The target is a Nif11-type protein from Cyanophyceae.

Target sequence: MTELATQIPTSTVISMLLAINEENYSEFKKLELEFAENYGLETWEDVFNFRVMPALSKANTQWLLIQKCSKGYTVKEMA

Starting nanobody (VHH), numbered sequentially along the chain: QVQLVESGGGMVQPGGSLRLSCAASGFTVSGYLMSWVRRAPGKGPEWVSYIAGHTGLTLYADSVKGRFTISRDNAKNTLYLQMNSLKPEDTALYYCARIRISDMTVDYWGQGTQVTVSS

A model of the two together, with the target as the first chain:
């Protein structure tokens, strides 16, 4: 739920933004995994969509999506 | 409840154009990473294009770059794919998808809309 995601400390979000701004994908992945372990993947998805992504420049967004697409994007088939 | 409904597919000759639509409900398309994915006969799914939620940044597969344009109308909560200079290899079932950005998997699909390019 978006309410839980709004309660995540600002410092946590800032660490992710700094990693993205520095184009440090390994640090970003480390932070992502630590977040998912502590709060779960559903909360991570909300934080990413509603707090991290809106704070990115176009350049940072492009870099991040290229990293994620280049590193094994998987498309699930229709059920 | 999340729902995605594709439309606008059809039969067209090589060199033709089509515009696909994806009406979304249960969520706001501008808040998510959205994609068009296609599945050609005898092949697995292939991503075609992405549009990133907040920024509206677009990405394209090399095979469609320069010919296809992804867009959205936030007031209508609708995603579009403008397909120009269509080729027989573009023949596929086209799906609108909401992407789970944490692991880059498809969170929700539509039913798909068929595009057939043949002479």
């Amino acid at each position: 739920m978006t309410e839980l995601a709004t309660q995540i400390p600002t410092s946590t979000v800032i660490s992710m933004l700094l990693a993205i701004n520095e184009e440090n994908y390994s640090e970003f992945k480390k932070l992502e995994l630590e977040f998912a372990e502590n709060y779960g993947l559903e909360t991570w998805e909300d934080v990413f969509n509603f707090r991290v992504m809106p704070a990115l420049s176009k350049a940072n967004t492009q870099w991040l999506l290229i990293q994620k697409c280049s590193k094994g994007y998987t498309v699930k088939e229709m059920a | 409840q999340v729902q995605l409904v594709e439309s606008g597919g059809g039969m067209v000759q090589p060199g033709g154009s089509l515009r696909l639509s994806c009406a979304a409900s249960g969520f706001t398309v501008s808040g998510y990473l959205m994609s068009w994915v296609r599945r050609a006969p005898g092949k697995g799914p292939e991503w075609v294009s992405y549009i990133a939620g907040h920024t509206g940044l677009t990405l394209y597969a090399d095979s469609v770059k320069g010919r296809f344009t992804i867009s959205r109308d936030n007031a209508k909560n609708t995603l579009y794919l403008q397909m120009n200079s269509l080729k027989p290899e573009d023949t596929a079932l086209y799906y609108c998808a909401r992407i789970r950005i944490s692991d880059m998997t498809v969170d929700y699909w539509g039913q798909g809309t068929q595009v057939t390019v043949s002479s």

All structures here, and all verdicts on whether a mutation helps, harms or maintains binding, are computed rather than measured.

## Position 105

What does Thr105→Glu do in the nanobody's CDR3?

Predicted affinity is about the same. Threonine and glutamate both rest against the target's Lys76, and placing a negative charge near that lysine brings no evident advantage. The starting nanobody remains the working design, the one on which each variant is built.

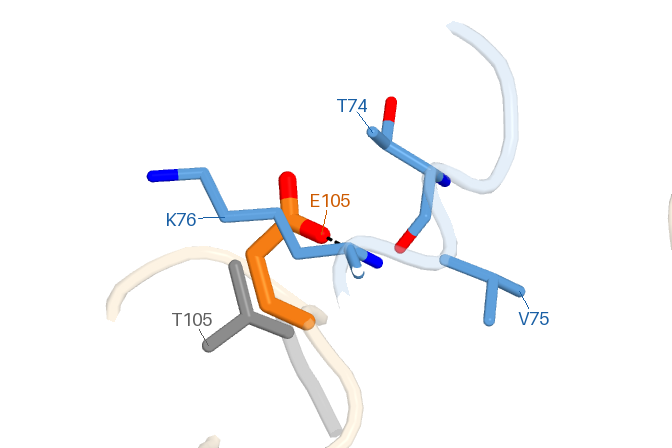
Thr105→Glu, with the old side chain in gray, the new one in orange and target residues Thr74, Val75 and Lys76 in blue. Throughout, dashed lines are the polar contacts of just the one model drawn; the text counts only contacts that most of the models share.

## Positions 32 and 100

How does the binder fare with Tyr32→Asn + Arg100→Asn?

It ranks lower. In the working design, Tyr32 of CDR1 lies against the target's Asn49 and Phe50, while Arg100 of CDR3 meets the target's Glu45. Asparagine may be too short to replace either, but the variant cannot be placed reliably, and the two effects cannot be separated. Neither mutation is kept.

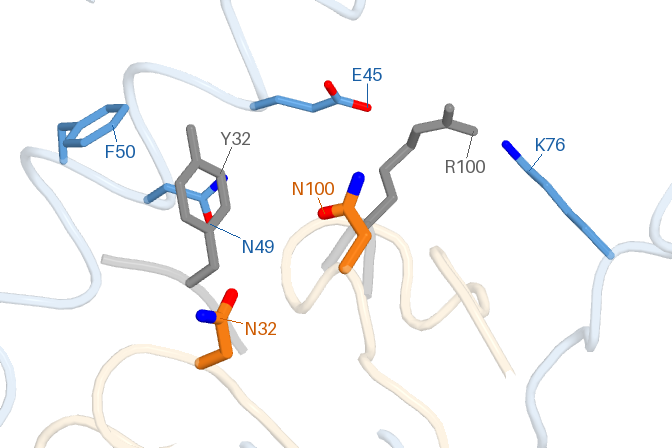
Tyr32→Asn + Arg100→Asn, shown with target residues Glu45, Asn49, Phe50 and Lys76.

## Positions 101 and 102

What follows from Ile101→Leu + Ser102→Asn, side by side in CDR3?

Predicted affinity decreases, and the working design stands. Both original residues hydrogen-bond to the target's Glu45, Ser102 through its side chain as well as its backbone. Ile101 also touches the target's Phe48, Met53 and Lys68, with a backbone hydrogen bond to that lysine. The new shapes may disturb this arrangement, though their modelled positions are uncertain.

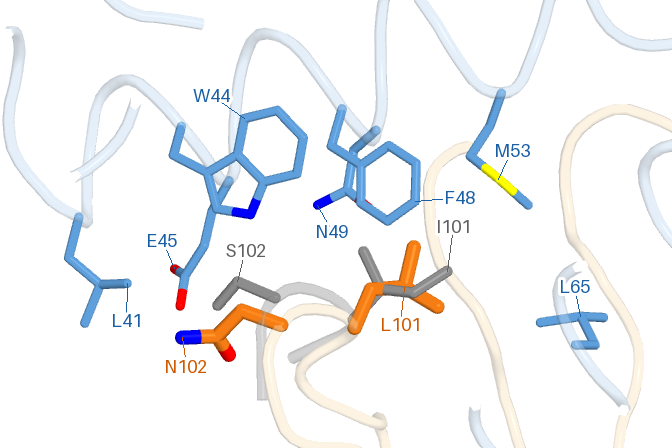
Ile101→Leu + Ser102→Asn, with target residues including Trp44, Glu45, Phe48 and Met53.

## Position 54

What is the effect of His54→Tyr in CDR2?

The variant ranks about level with the working design, so histidine stays. His54 sits against the target's Pro54. Another aromatic ring could plausibly do the same job, but the model gives no dependable position for the tyrosine.

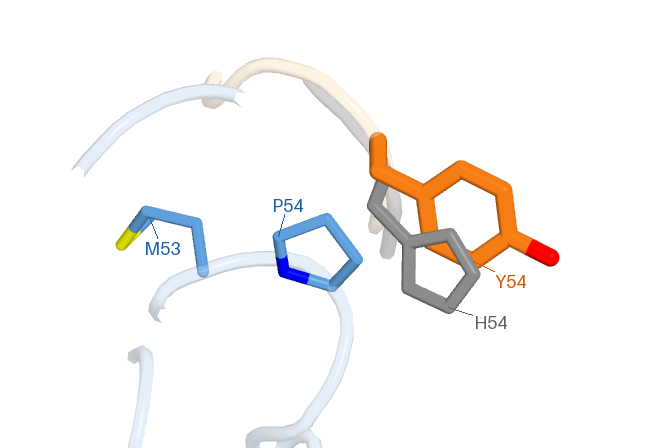
His54→Tyr beside the target's Met53 and Pro54.

## Positions 101 and 106

How does CDR3 respond to Ile101→Val + Val106→Tyr?

Predicted affinity holds roughly steady, and the pair is not adopted. Val101 keeps the backbone hydrogen bond to the target's Glu45 and touches Glu45 and Phe48, but no longer engages Met53 or Lys68. Tyr106 meets the target's Val75 as valine did, while the binder's Val37 loses that contact. Both mutations may be tolerated, or one may offset the other.

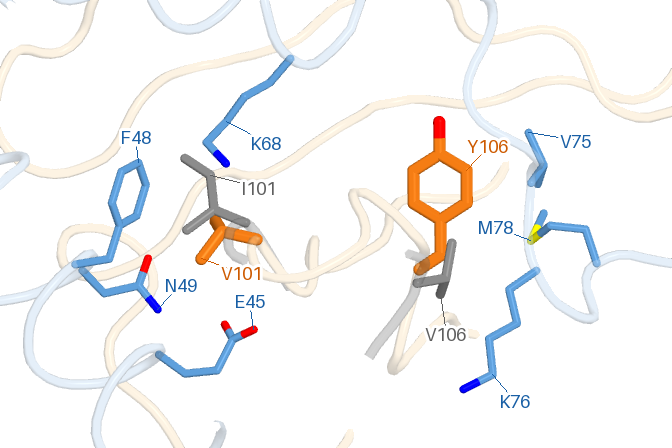
Ile101→Val + Val106→Tyr, with target residues including Glu45, Phe48, Lys68 and Val75.

## Positions 59 and 101

Where does Leu59→Asp + Ile101→Pro rank?

It ranks below the working design and is set aside. Leu59 in CDR2 makes a hydrophobic contact with the target's Leu65, which a charged aspartate would probably suit poorly. Proline lacks the backbone NH, so it could upset the hydrogen bonding of Ile101, which links to the target's Glu45 and Lys68. Without a trustworthy structure, both explanations remain inferences.

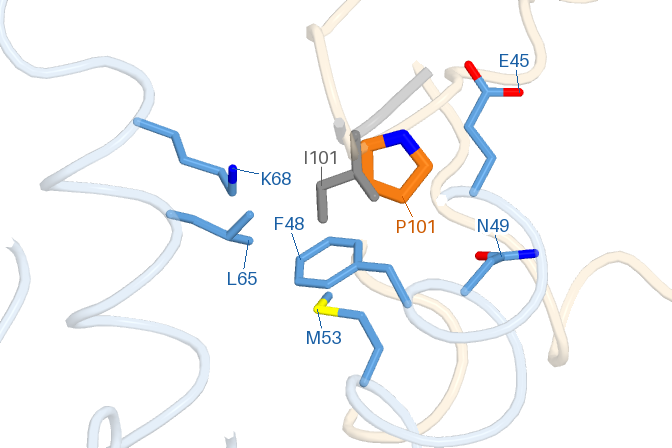
Ile101→Pro among target residues including Glu45, Phe48, Met53 and Lys68.

## Positions 35 and 102

What happens with Ser35→Arg + Ser102→Gly?

The result is a predicted loss, so both serines stay. Ser35 in CDR1 only grazes the target's Tyr73, and a long arginine might not fit there. Glycine at CDR3 position 102 removes the hydroxyl that bonds to the target's Glu45. Either mutation could be responsible, and how this variant would dock is unclear.

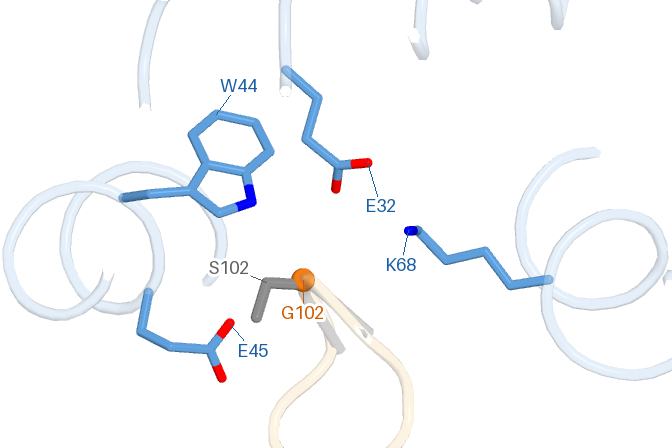
Ser102→Gly with the target's Glu32, Trp44, Glu45 and Lys68.

## Position 33

What does Leu33→Gln do in CDR1?

It lowers predicted affinity and is dropped. Leu33 nestles against the target's Leu65, on a helix. Glutamine is similar in size but polar, which suggests that this spot prefers a hydrophobic partner, although the variant's own contacts cannot be read with confidence.

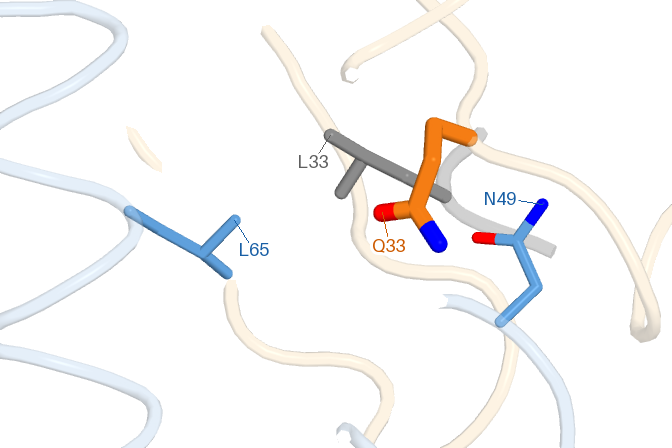
Leu33→Gln near the target's Asn49 and Leu65.

## Position 57

How does Leu57→Ala in CDR2 affect the design?

It brings a large predicted gain, and the variant becomes the working design. Alanine still touches the target's Thr61 and Gln62, as leucine did, so the new contacts arise next door. The backbone of the binder's Thr58 now hydrogen-bonds to Gln62, and the binder's Leu59 reaches the target's Ile66 and Cys69.

The smaller side chain probably lets CDR2 settle closer to this helix. That appears to outweigh the loss of contact between the binder's Ile101 and the target's Met53.

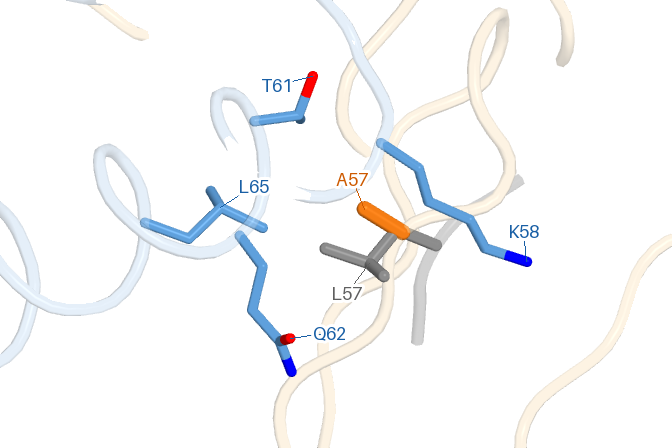
Leu57→Ala facing target residues Lys58, Thr61, Gln62 and Leu65.

## Methionine at 101

What comes of Ile101→Met in CDR3?

The variant ranks lower, and isoleucine is retained. Methionine keeps the contacts with the target's Phe48 and Lys68 and extends to Leu64 and Leu65, but the backbone hydrogen bond to Glu45 disappears. Touching more residues does not help here, perhaps because a flexible, unbranched side chain holds the loop less well.

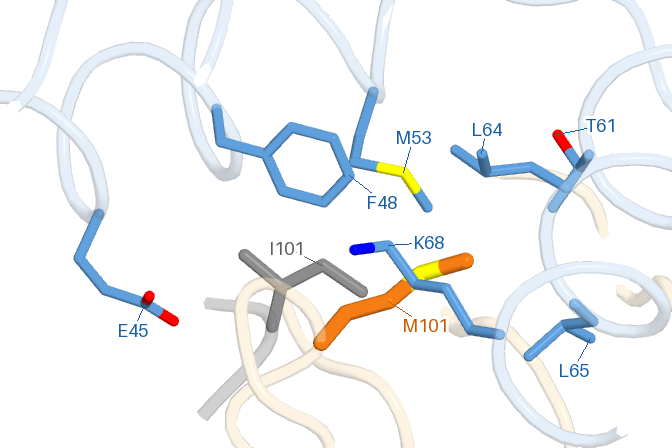
Ile101→Met with target residues including Glu45, Phe48, Leu64, Leu65 and Lys68.

## Positions 32 and 59

How does Tyr32→Thr + Leu59→Phe compare with the working design?

Predicted affinity decreases sharply, and neither mutation is carried forward. Threonine removes the CDR1 ring that lies against the target's Asn49 and Phe50. In CDR2, phenylalanine may be too bulky for the place leucine fills among the target's Leu65, Ile66 and Cys69. The modelled complex is too uncertain to show which matters more.

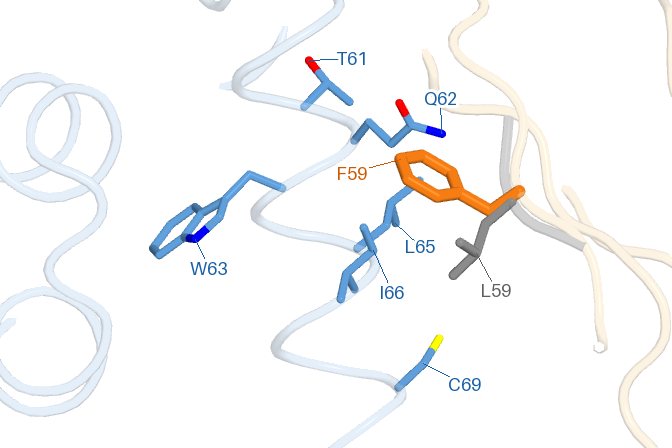
Leu59→Phe, with the variant laid onto the earlier design's pose, near target residues including Leu65, Ile66 and Cys69.

## Positions 57 and 101

What is the outcome of Ala57→Leu + Ile101→Met?

There is a large predicted loss, leaving the working design unchanged. The variant restores the bigger CDR2 side chain opposite the target's Thr61 and Gln62, and replaces the CDR3 isoleucine beside Phe48 and Lys68. No reliable structure emerges, but the result agrees with the single mutations, which favor alanine at 57 and isoleucine at 101.

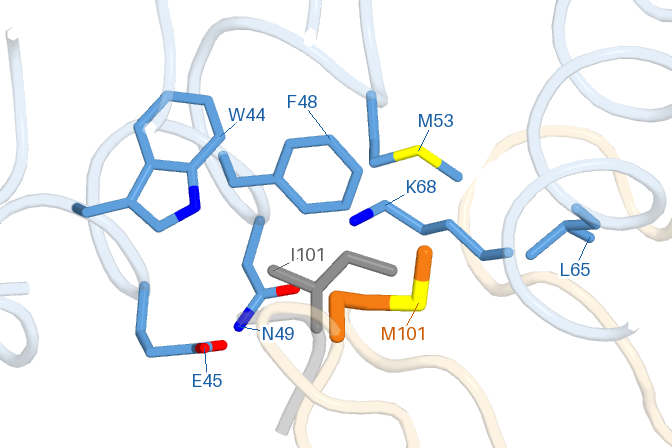
Ile101→Met amid target residues including Trp44, Glu45, Phe48 and Lys68.

## Positions 31 and 105

What does the pair Gly31→Asn + Thr105→Glu do?

Predicted affinity increases, and both mutations join the working design. In CDR1, Gly31 only brushes the target's Asn49 and Phe50, whereas asparagine has a side chain to lay against Phe50. In CDR3, Thr105 touches the target's Glu77 at this stage, and glutamate meets the oppositely charged Lys76 instead.

Thr105→Glu alone made little difference earlier, which hints at a role for Asn31. That comparison had leucine at 57, however, so the credit here stays with the pair.

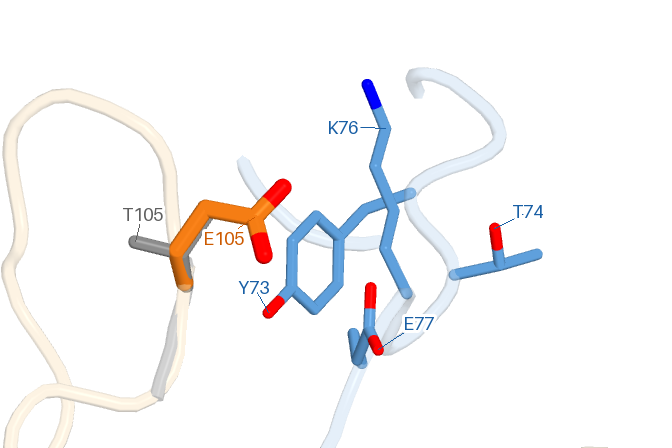
Thr105→Glu with the target's Tyr73, Thr74, Lys76 and Glu77.

## Position 32

How does CDR1 take Tyr32→Pro?

The design ranks lower, so tyrosine remains. Its broad contact with the target's Asn49 and Phe50 gives way to a faint touch of proline on Asn49 and Met53. Farther off, the binder's Tyr95 loses contact with the target's Met78. Every variant lacking Tyr32 ranks lower, consistent with a preference for an aromatic ring beside Phe50.

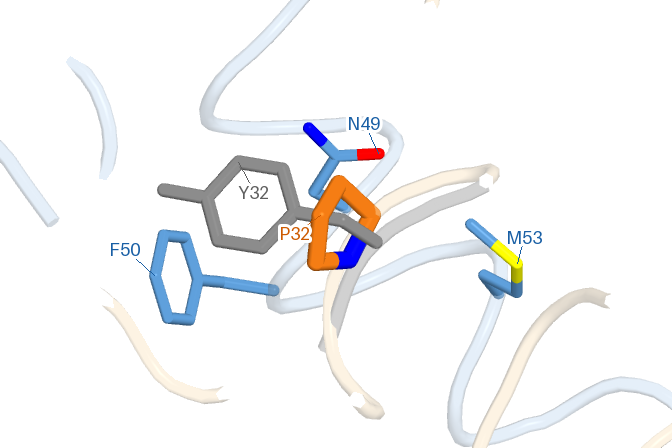
Tyr32→Pro opposite target residues Asn49, Phe50 and Met53.

## Leucine at 101

What does Ile101→Leu do on its own?

It gives a predicted loss and is not kept. The CDR3 backbone still hydrogen-bonds to the target's Glu45 and Lys68. Yet isoleucine fits against Trp44, Phe48 and Lys68, and leucine against Phe48 alone. As the two are isomers, shape is the likely cause. Isoleucine branches next to the backbone, as does valine, which was tolerated within a pair.

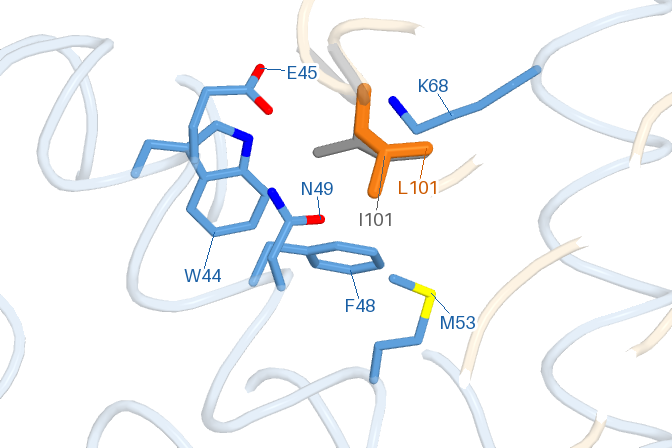
Ile101→Leu with target residues including Trp44, Glu45, Phe48 and Lys68.

## Positions 104 and 106

Where does Met104→Leu + Val106→Pro in CDR3 rank?

It ranks higher and becomes the working design. Leu104 preserves methionine's contacts with the target's Lys68 and Tyr73, including a backbone hydrogen bond to Tyr73, and adds Cys69. Val106 by now only skims the target's Val75, while proline sits against both Val75 and Met78.

In the binder's framework, Val37 gains contact with Met78 and Trp109 loses contact with Val75. Fuller hydrophobic packing and a stiffer loop may explain the result, though neither mutation is tested alone.

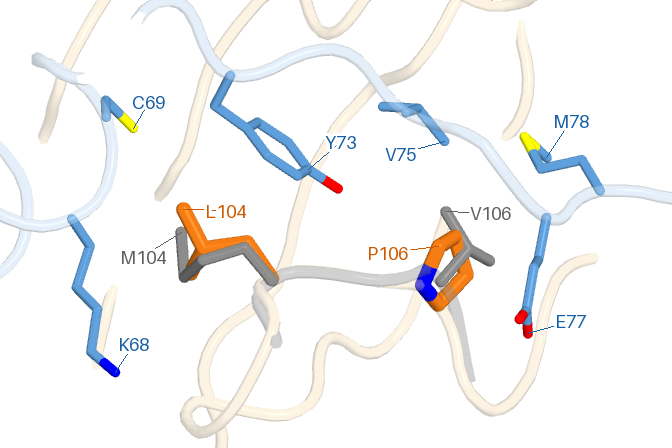
Met104→Leu + Val106→Pro, with target residues including Cys69, Tyr73, Val75 and Met78.

## Positions 52 and 105

What is the effect of Ala52→Ser + Glu105→Gln?

Predicted affinity is essentially unchanged, and the working design stands. In CDR2, alanine and serine both make only marginal contact near the target's Met53 and Thr61. In CDR3, glutamine gives up glutamate's hydrogen bond to the target's Tyr73 and its packing against Tyr73 and Val75. It keeps its hold on Lys76 and adds a hydrogen bond to the backbone of Thr74, while the binder's Tyr50 picks up Tyr73. These exchanges may roughly cancel.

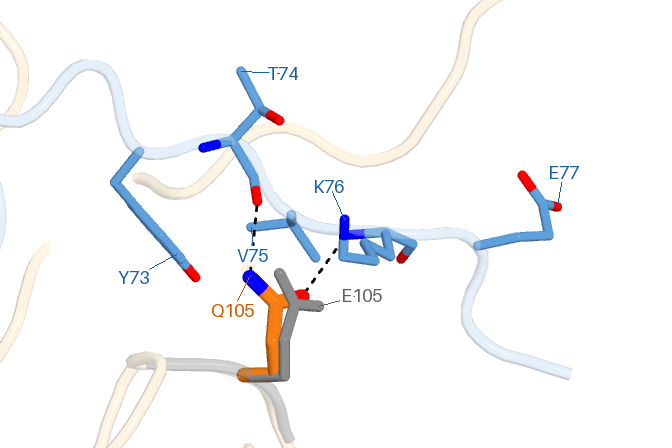
Glu105→Gln alongside the target's loop from Tyr73 to Glu77.

## The overall result

Which design comes out on top?

The best carries Gly31→Asn + Leu57→Ala + Met104→Leu + Thr105→Glu + Val106→Pro, and it ranks far higher than the starting nanobody.

Its sequence: QVQLVESGGGMVQPGGSLRLSCAASGFTVSNYLMSWVRRAPGKGPEWVSYIAGHTGATLYADSVKGRFTISRDNAKNTLYLQMNSLKPEDTALYYCARIRISDLEPDYWGQGTQVTVSS

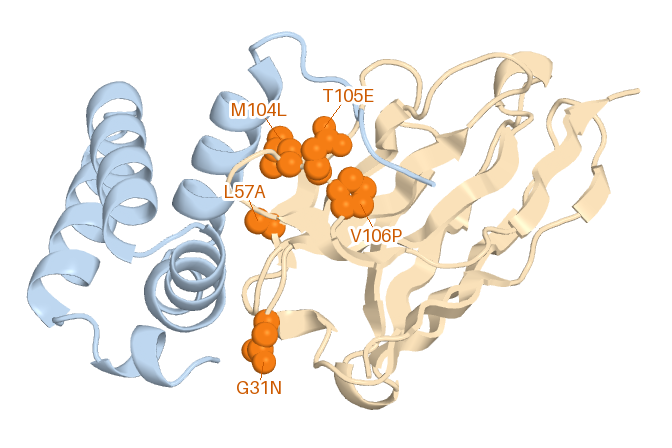
The whole final complex, with the target in pale blue, the binder in pale orange and side chains that differ from the start as orange spheres.

What do the predictions favor in a binder for this target?

Along the target helix from Lys58 to Cys69, they favor a small side chain at binder position 57, the clearest single predicted gain, and leucines at 33 and 59 against Leu65. Around the target's Glu45 and Phe48, they favor Ile101 for its shape and backbone hydrogen bonds, beside the hydroxyl of Ser102. The target's Phe50 suits an aromatic residue at 32, with Asn31 alongside.

Toward the target's C-terminal loop, Tyr73 to Ala79, the favored design pairs hydrophobic Leu104 and Pro106, supported by framework residues Val37, Pro45, Trp47, Tyr95 and Trp109. Position 105 supplies hydrogen bonds but does not seem to need a charge.

The predictions argue against leucine at 57, glutamine at 33, removing the aromatic ring at 32, and leucine or methionine at 101. Proline at 101, aspartate or phenylalanine at 59, arginine at 35 and replacements for Ser102 also look unfavorable, though that evidence comes only from paired mutations.